Mutating a minibinder against GrpE

The starting design is a 65-residue minibinder that lays its second and third helices against a largely helical surface of GrpE from unclassified Flavobacteriales.

Target: MVKKSKTSSKNKLNQELLNKEKEIAELKEKYLRLVAEFENYKKRTSKEKEDFAKYAKENMINSILPIMDDFERANNTKQEDTQGYILIGQKMIDILSKHNVKKIILEKNETFDLEKHEAISSMPVKDKKKKGKIIEQVEAGYMLSDKIIRYPKVIIGK

Starting design: MSEEDKEILRKAAEIAREYGLPPELVPAFEVLAVFLIEDNLSKEEILRIIRIAAKFVKKQRKKRS

The predicted pose of the binder on its target:
Amino acid sequence: MVKKSKTSSKNKLNQELLNKEKEIAELKEKYLRLVAEFENYKKRTSKEKEDFAKYAKENMINSILPIMDDFERANNTKQEDTQGYILIGQKMIDILSKHNVKKIILEKNETFDLEKHEAISSMPVKDKKKKGKIIEQVEAGYMLSDKIIRYPKVIIGK
Amino acid sequence: MSEEDKEILRKAAEIAREYGLPPELVPAFEVLAVFLIEDNLSKEEILRIIRIAAKFVKKQRKKRS
Repeated sequence: MVKKSKTSSKNKLNQELLNKEKEIAELKEKYLRLVAEFENYKKRTSKEKEDFAKYAKENMINSILPIMDDFERANNTKQEDTQGYILIGQKMIDILSKHNVKKIILEKNETFDLEKHEAISSMPVKDKKKKGKIIEQVEAGYMLSDKIIRYPKVIIGK
Repeated sequence: MSEEDKEILRKAAEIAREYGLPPELVPAFEVLAVFLIEDNLSKEEILRIIRIAAKFVKKQRKKRS
């Protein structure tokens, strides 16, 4: 009786110890899983902030491009009353350059390239050398760093 | 963003509206003001540039209508 009672109490205590060890192991596993989930959340949140900042910057630049187009048109029409505005237009170009925004400059007789240009129409040409070439730029294109944020709109020879 | 910067943005929007520019252009002038603030221009220089630009844009768009 006494031996069985001591053995039973010792077996109960050993079982409680095993249950506590199992519980500690489960808590450690939950803790490690929570830490991993938190690190993944931090990575996603950091990535989302970067993507949002890029998107916001592109939207701000796109908002200003219609004003840049207005200044470009004035320069192309050679109006005498645009001299003061030319200085402001150049100032705006300089500011955009500091933010890694650059106007896309097309070379003379540049070949049309779907990766670089948007063709809005074509025009018959007598010179076969001008077939597939850019004849005229209708709207300036712009880059933000290495990304084209607006393709130049062009007329091509056919 | 400072209180002076916020005032500059408000005045940029007001200037665009004073010249009767379409409401969709008001954000463009606010963005221009942000870039000018980042370029360390004084408040007076920023608002002068904004006013000249708004007057010019209005004049150019009148010619198209």

Binder helix 2 covers target M60, I64, I67, M92 and I95, with acidic side chains reaching target K91, K98 and H99. Helix 3 rests on target F71, Y85 and I88 and forms salt bridges with target D70 and D81. All structures and outcomes here are computed, and none is measured in an experiment. Each step mutates the parent, the best design so far.

Q: Is predicted binding lower or higher after F35D?

A: Lower. In the parent, this helix 2 phenylalanine sits against target M60, I95, L96 and H99. The mutant cannot be placed reliably, probably because a charge is costly to bury in so nonpolar a patch. The parent stays.

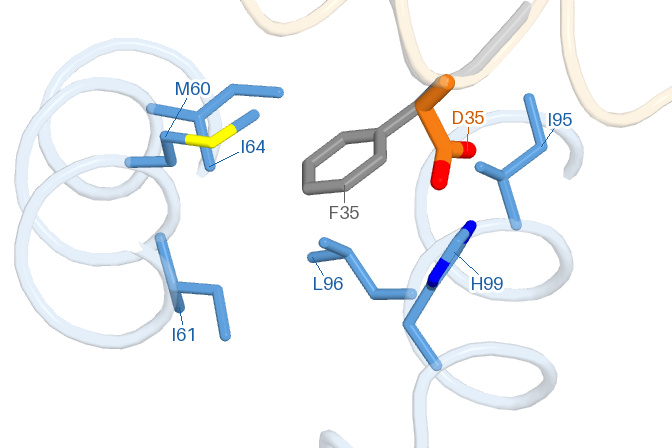
F35D overlaid on the parent's pose, with the old side chain gray, the new one orange and target residues, including M60, I95, L96 and H99, blue. Only one of the repeated predictions is pictured each time, with dashes for its possible hydrogen bonds; the description keeps to bonds found in a majority of the models.

Q: Is modelled complex formation favoured or disfavoured by I49M?

A: Neither; it is about the same. This helix 3 side chain trades target I88 for K91. Flexible methionine may simply replace one nonpolar contact with another, and it is not kept.

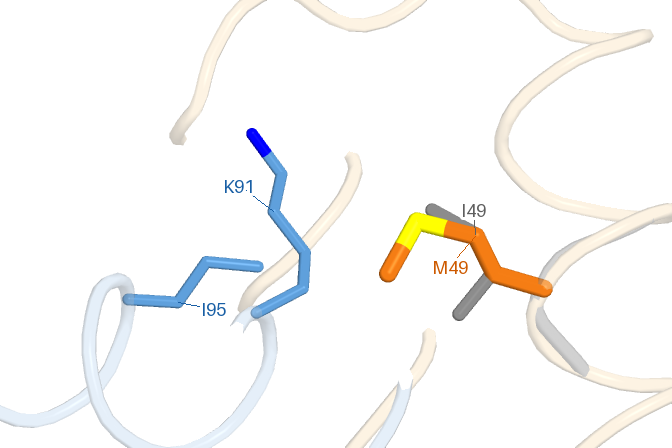
I49M near target K91 and I95, with the parent overlaid on the new pose.

Q: What does L36K do to predicted affinity?

A: Lowers it. The helix 2 leucine touches target I95, whereas the lysine mutant has no dependable bound structure. A charge likely suits this hydrophobic contact poorly, and leucine remains.

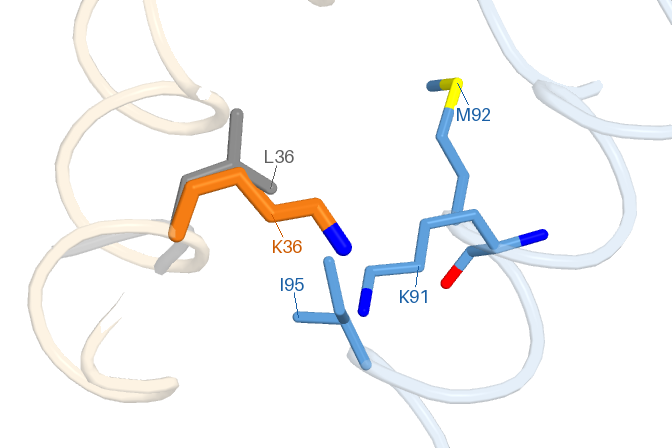
L36K overlaid on the parent's pose, beside target K91, M92 and I95.

Q: Is computed binding lower or higher after E38L?

A: Neither; essentially the same. A hydrogen bond from helix 2 to target H99 gives way to packing against that histidine. Either contact seems to serve, and the parent is unchanged.

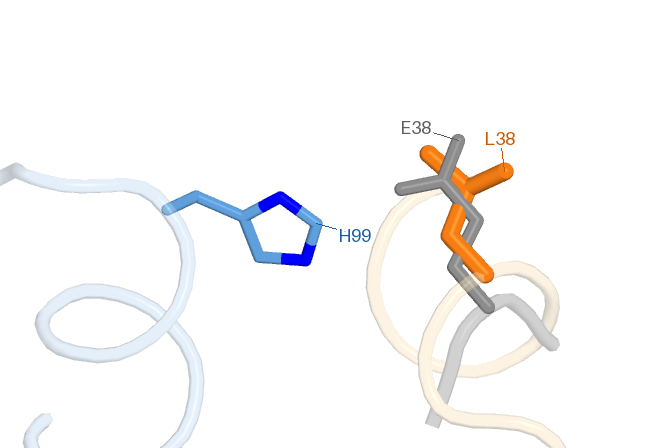
E38L beside target H99.

Q: Is complex formation predicted to be favoured or disfavoured by D39E?

A: Neither. The helix 2 aspartate pairs with target K91 and K98. The longer glutamate keeps only the K98 salt bridge but reaches target I95, perhaps an even trade. It is not carried forward.

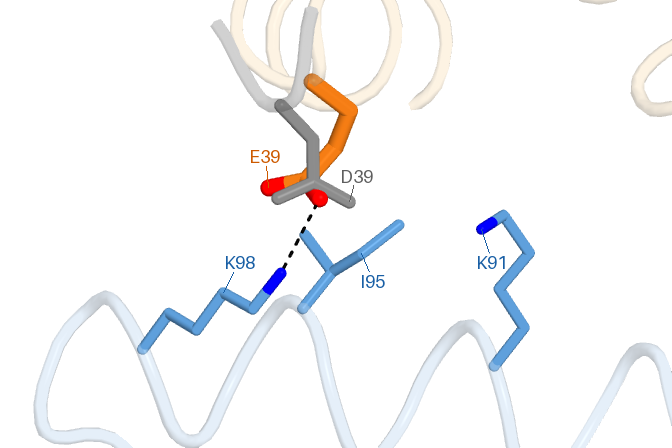
D39E with target K91, I95 and K98.

Q: What does F35T do to expected affinity?

A: Lowers it. No trustworthy pose emerges, so the new contacts are unknown. Small, partly polar threonine probably cannot cover target M60, I95, L96 and H99 as the ring does. The mutation is dropped.

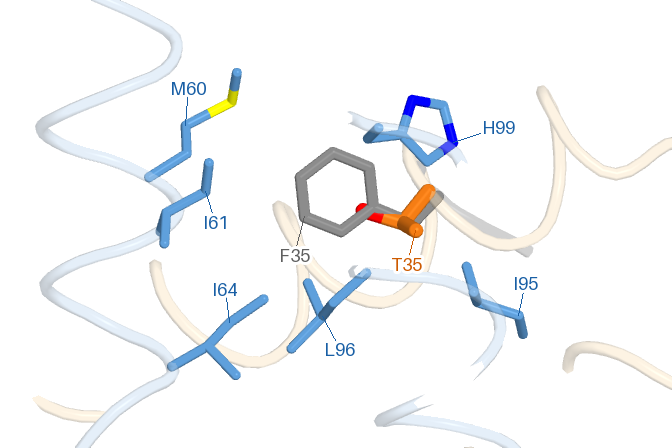
F35T among target M60, I64, I95, L96 and H99.

Q: Is modelled binding lower or higher after F56W?

A: Lower. This helix 3 phenylalanine fits among target D70, F71, A74 and Y85. The mutant's placement is uncertain, but tryptophan may be too bulky for that space. The parent stands.

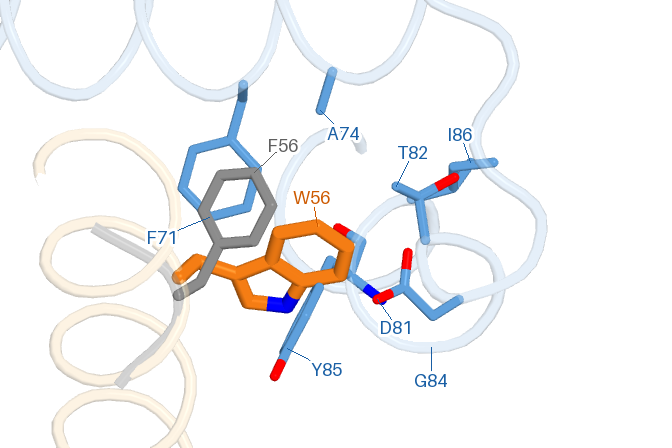
F56W overlaid on the parent's pose, near target F71, A74 and Y85.

Q: Is predicted complex formation favoured or disfavoured by F35L?

A: Favoured. Leucine holds target I95 and H99 while giving up M60 and L96, and binder V31 gains target I64. Unlike aspartate and threonine, leucine is sizeable and wholly nonpolar, and it may fit more easily than a rigid ring. This mutant becomes the parent.

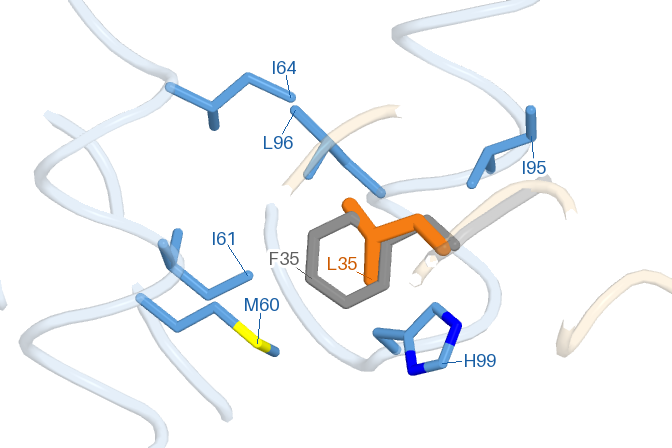
F35L among target M60, I64, I95, L96 and H99.

Q: What does V31S do to computed affinity?

A: Raises it. This helix 2 serine keeps valine's contacts with target M60 and I64 and adds a hydrogen bond to target S63, a plausible source of the gain. Binder L35 also picks up target M60 and I64, while binder L32 loses the latter. V31S is carried forward.

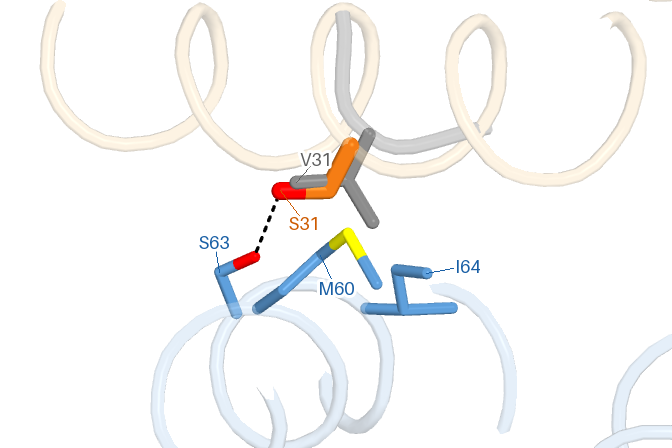
V31S with target M60, S63 and I64.

Q: Is predicted binding lower or higher after V57T?

A: Much lower. The helix 3 valine presses against target I67 and D70, which threonine hardly reaches. Binder A53 gains target F71, but binder L35 loses target I95. Threonine resembles valine in shape, so the likely cost is a hydroxyl replacing a methyl beside nonpolar target I67. Valine stays.

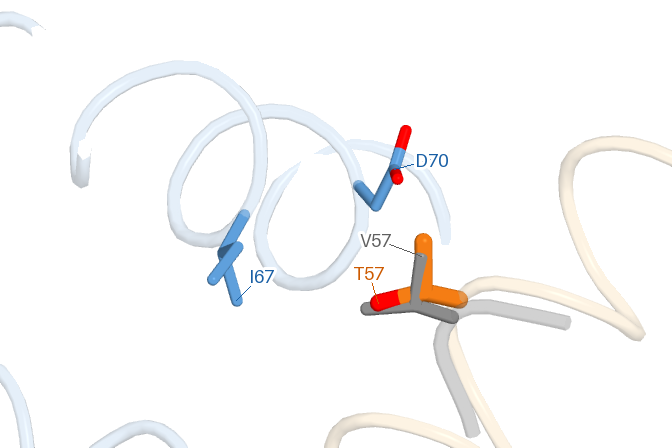
V57T beside target I67 and D70.

Q: Is modelled complex formation favoured or disfavoured by F56V?

A: Favoured. Valine retains target D70, F71 and Y85 and lets go of A74. Along helix 2, binder L32, L35 and D39 gain target I64, L96 and I95 respectively, while binder S31 and L35 leave target M60 and binder L36 loosens from target I95. Given the tryptophan result, less bulk here may let the helices settle better. This is the new parent.

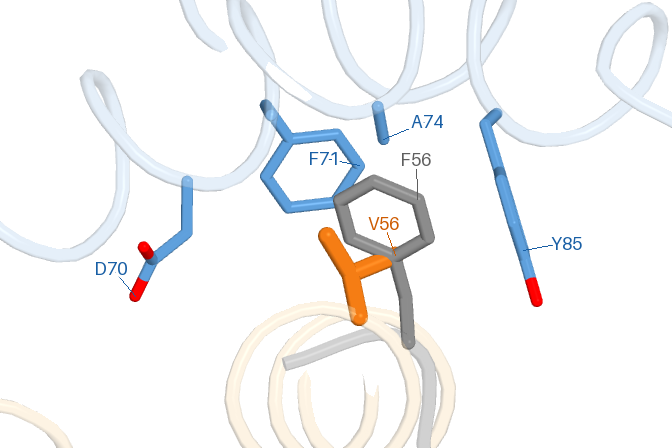
F56V among target D70, F71, A74 and Y85.

Q: What does I52G do to predicted affinity?

A: Nothing meaningful. Helix 3 loses most of this position's contact with target F71, Y85 and I88, and binder I49 loses target I88 and M92. Binder S31 and L36 regain target M60 and I95, but the contacts do not really explain the tolerance. Isoleucine is retained.

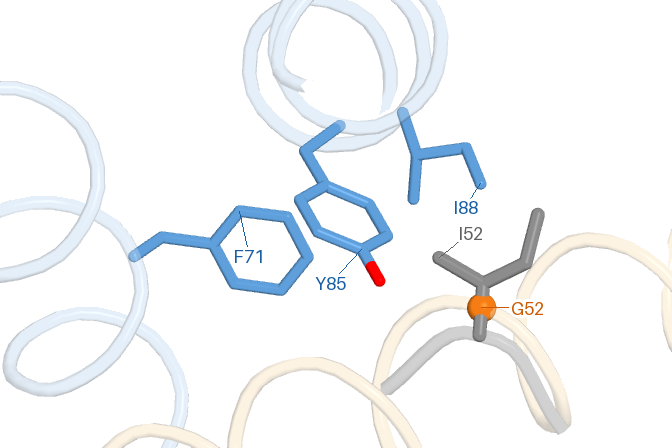
I52G with target F71, Y85 and I88.

Q: Is expected binding lower or higher after Q60V?

A: Neither; essentially the same. Both side chains lie against target D70, R73 and A74, suggesting that this helix 3 position does not need glutamine's amide. The parent stays.

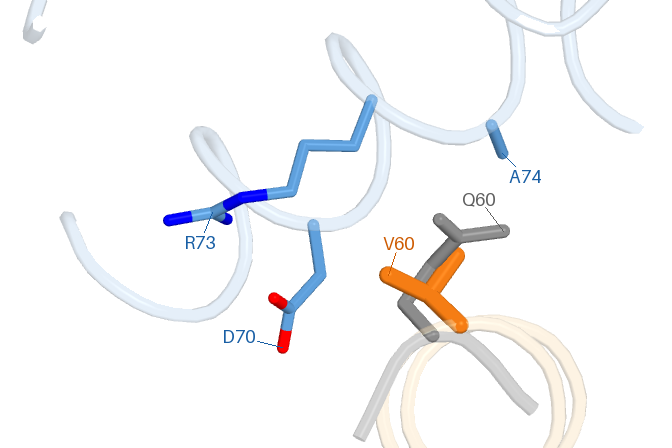
Q60V with target D70, R73 and A74.

Q: Is computed complex formation favoured or disfavoured by P27Q?

A: Neither. The helix 2 proline only grazes target S63, and glutamine finds no lasting partner, so little appears to be at stake. The mutation is set aside.

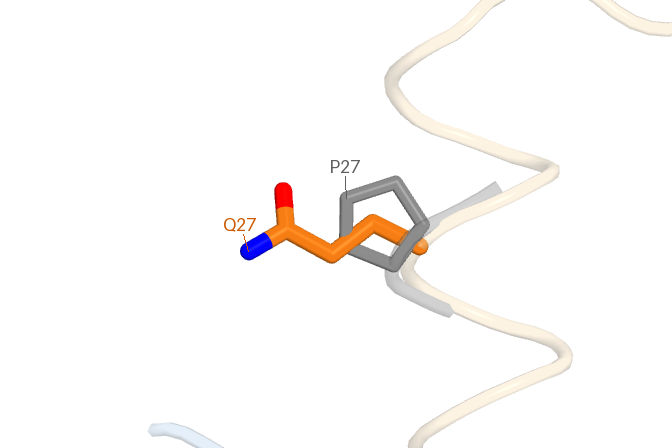
P27Q, with no target residue near enough to draw.

Q: What does R64Q do to modelled affinity?

A: Very little; it holds steady. The helix 3 arginine forms a salt bridge with target D70 but lies near the like charge of target R73. Glutamine scarcely meets either, so the lost attraction and lost repulsion may cancel. Arginine remains.

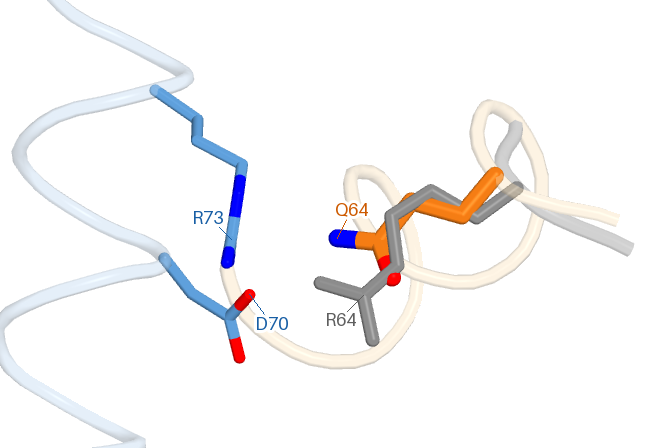
R64Q near target D70 and R73.

Q: Is predicted binding lower or higher after L36M?

A: Neither. Methionine settles against target I95, which leucine now only brushes, while binder D39 exchanges its contacts with target I95 and K98 for a hydrogen bond to target H99. Unlike lysine, methionine keeps the position nonpolar, which may be enough. The parent is unchanged.

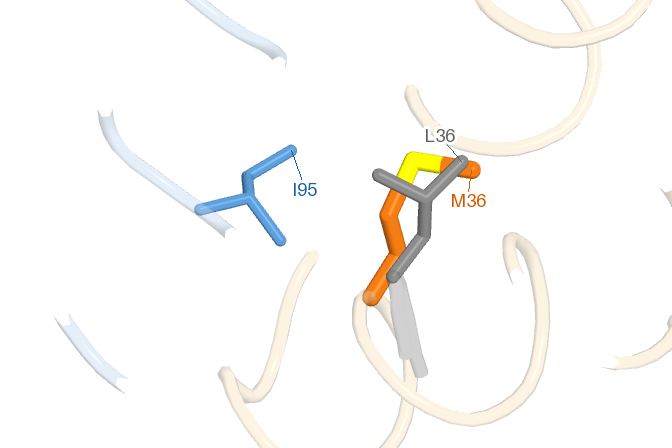
L36M beside target I95.

Q: Is complex formation expected to be favoured or disfavoured by K63S?

A: Neither; it is essentially unaffected. The helix 3 lysine skims target T77, and serine makes no consistent contact. So marginal a touch probably contributes little, and the mutation is not kept.

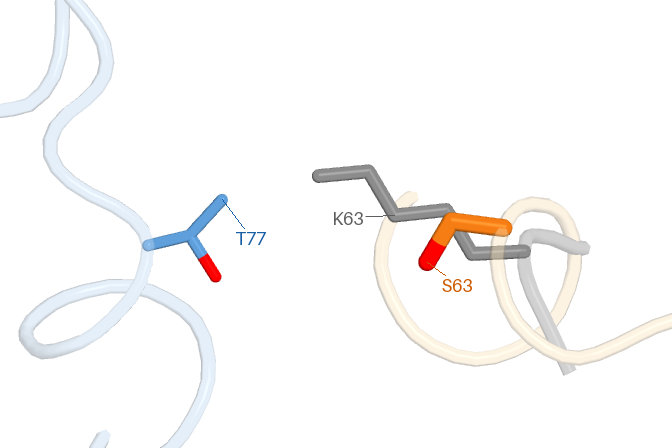
K63S near target T77.

Q: What does V56E do to predicted affinity?

A: Lowers it greatly. Glutamate touches target F71, A74 and Y85 but loses valine's contact with target D70. Helix 2 contacts also rearrange, with binder L35 trading target I95 and L96 for M60. A negative charge among aromatic rings and near an aspartate is the likely problem. Valine stays.

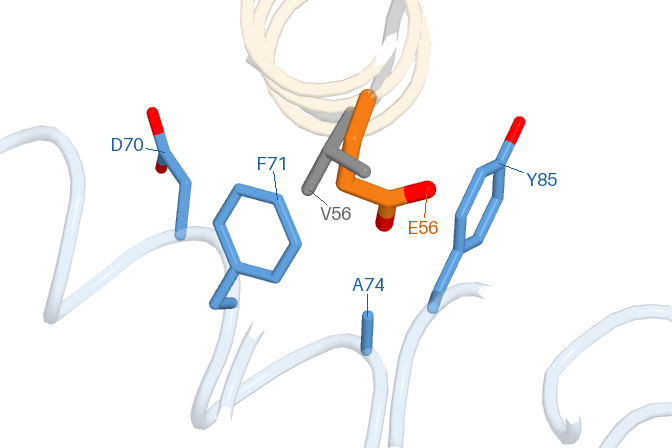
V56E among target D70, F71, A74 and Y85.

The best design overall carries V31S/F35L/F56V. Its interface is confidently modelled, and it is predicted to bind far better than the start.

Final design: MSEEDKEILRKAAEIAREYGLPPELVPAFESLAVLLIEDNLSKEEILRIIRIAAKVVKKQRKKRS

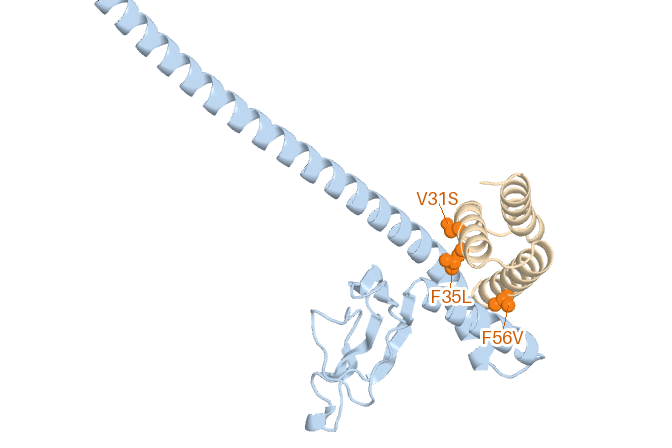
The final complex, with the target pale blue, the binder pale orange and the V31S/F35L/F56V side chains as orange spheres.

The predictions favour two helices presenting moderately sized hydrophobic side chains. On helix 2, they prefer leucine at 35, facing target I64, I95, L96 and H99, with leucine or methionine at 36 and serine at 31 within hydrogen-bonding reach of target S63. On helix 3, they prefer valine at 56 against target F71 and Y85, and valine at 57 against target I67. Binder A28, F29, L32, V34 and A53 add nonpolar contacts, though their importance is untested. The mutations tried at binder positions 27, 38, 39, 49, 52, 60, 63 and 64 make little predicted difference. The predictions argue against aspartate or threonine at 35, lysine at 36 and tryptophan at 56, and most strongly against an acid at 56 or a hydroxyl at 57.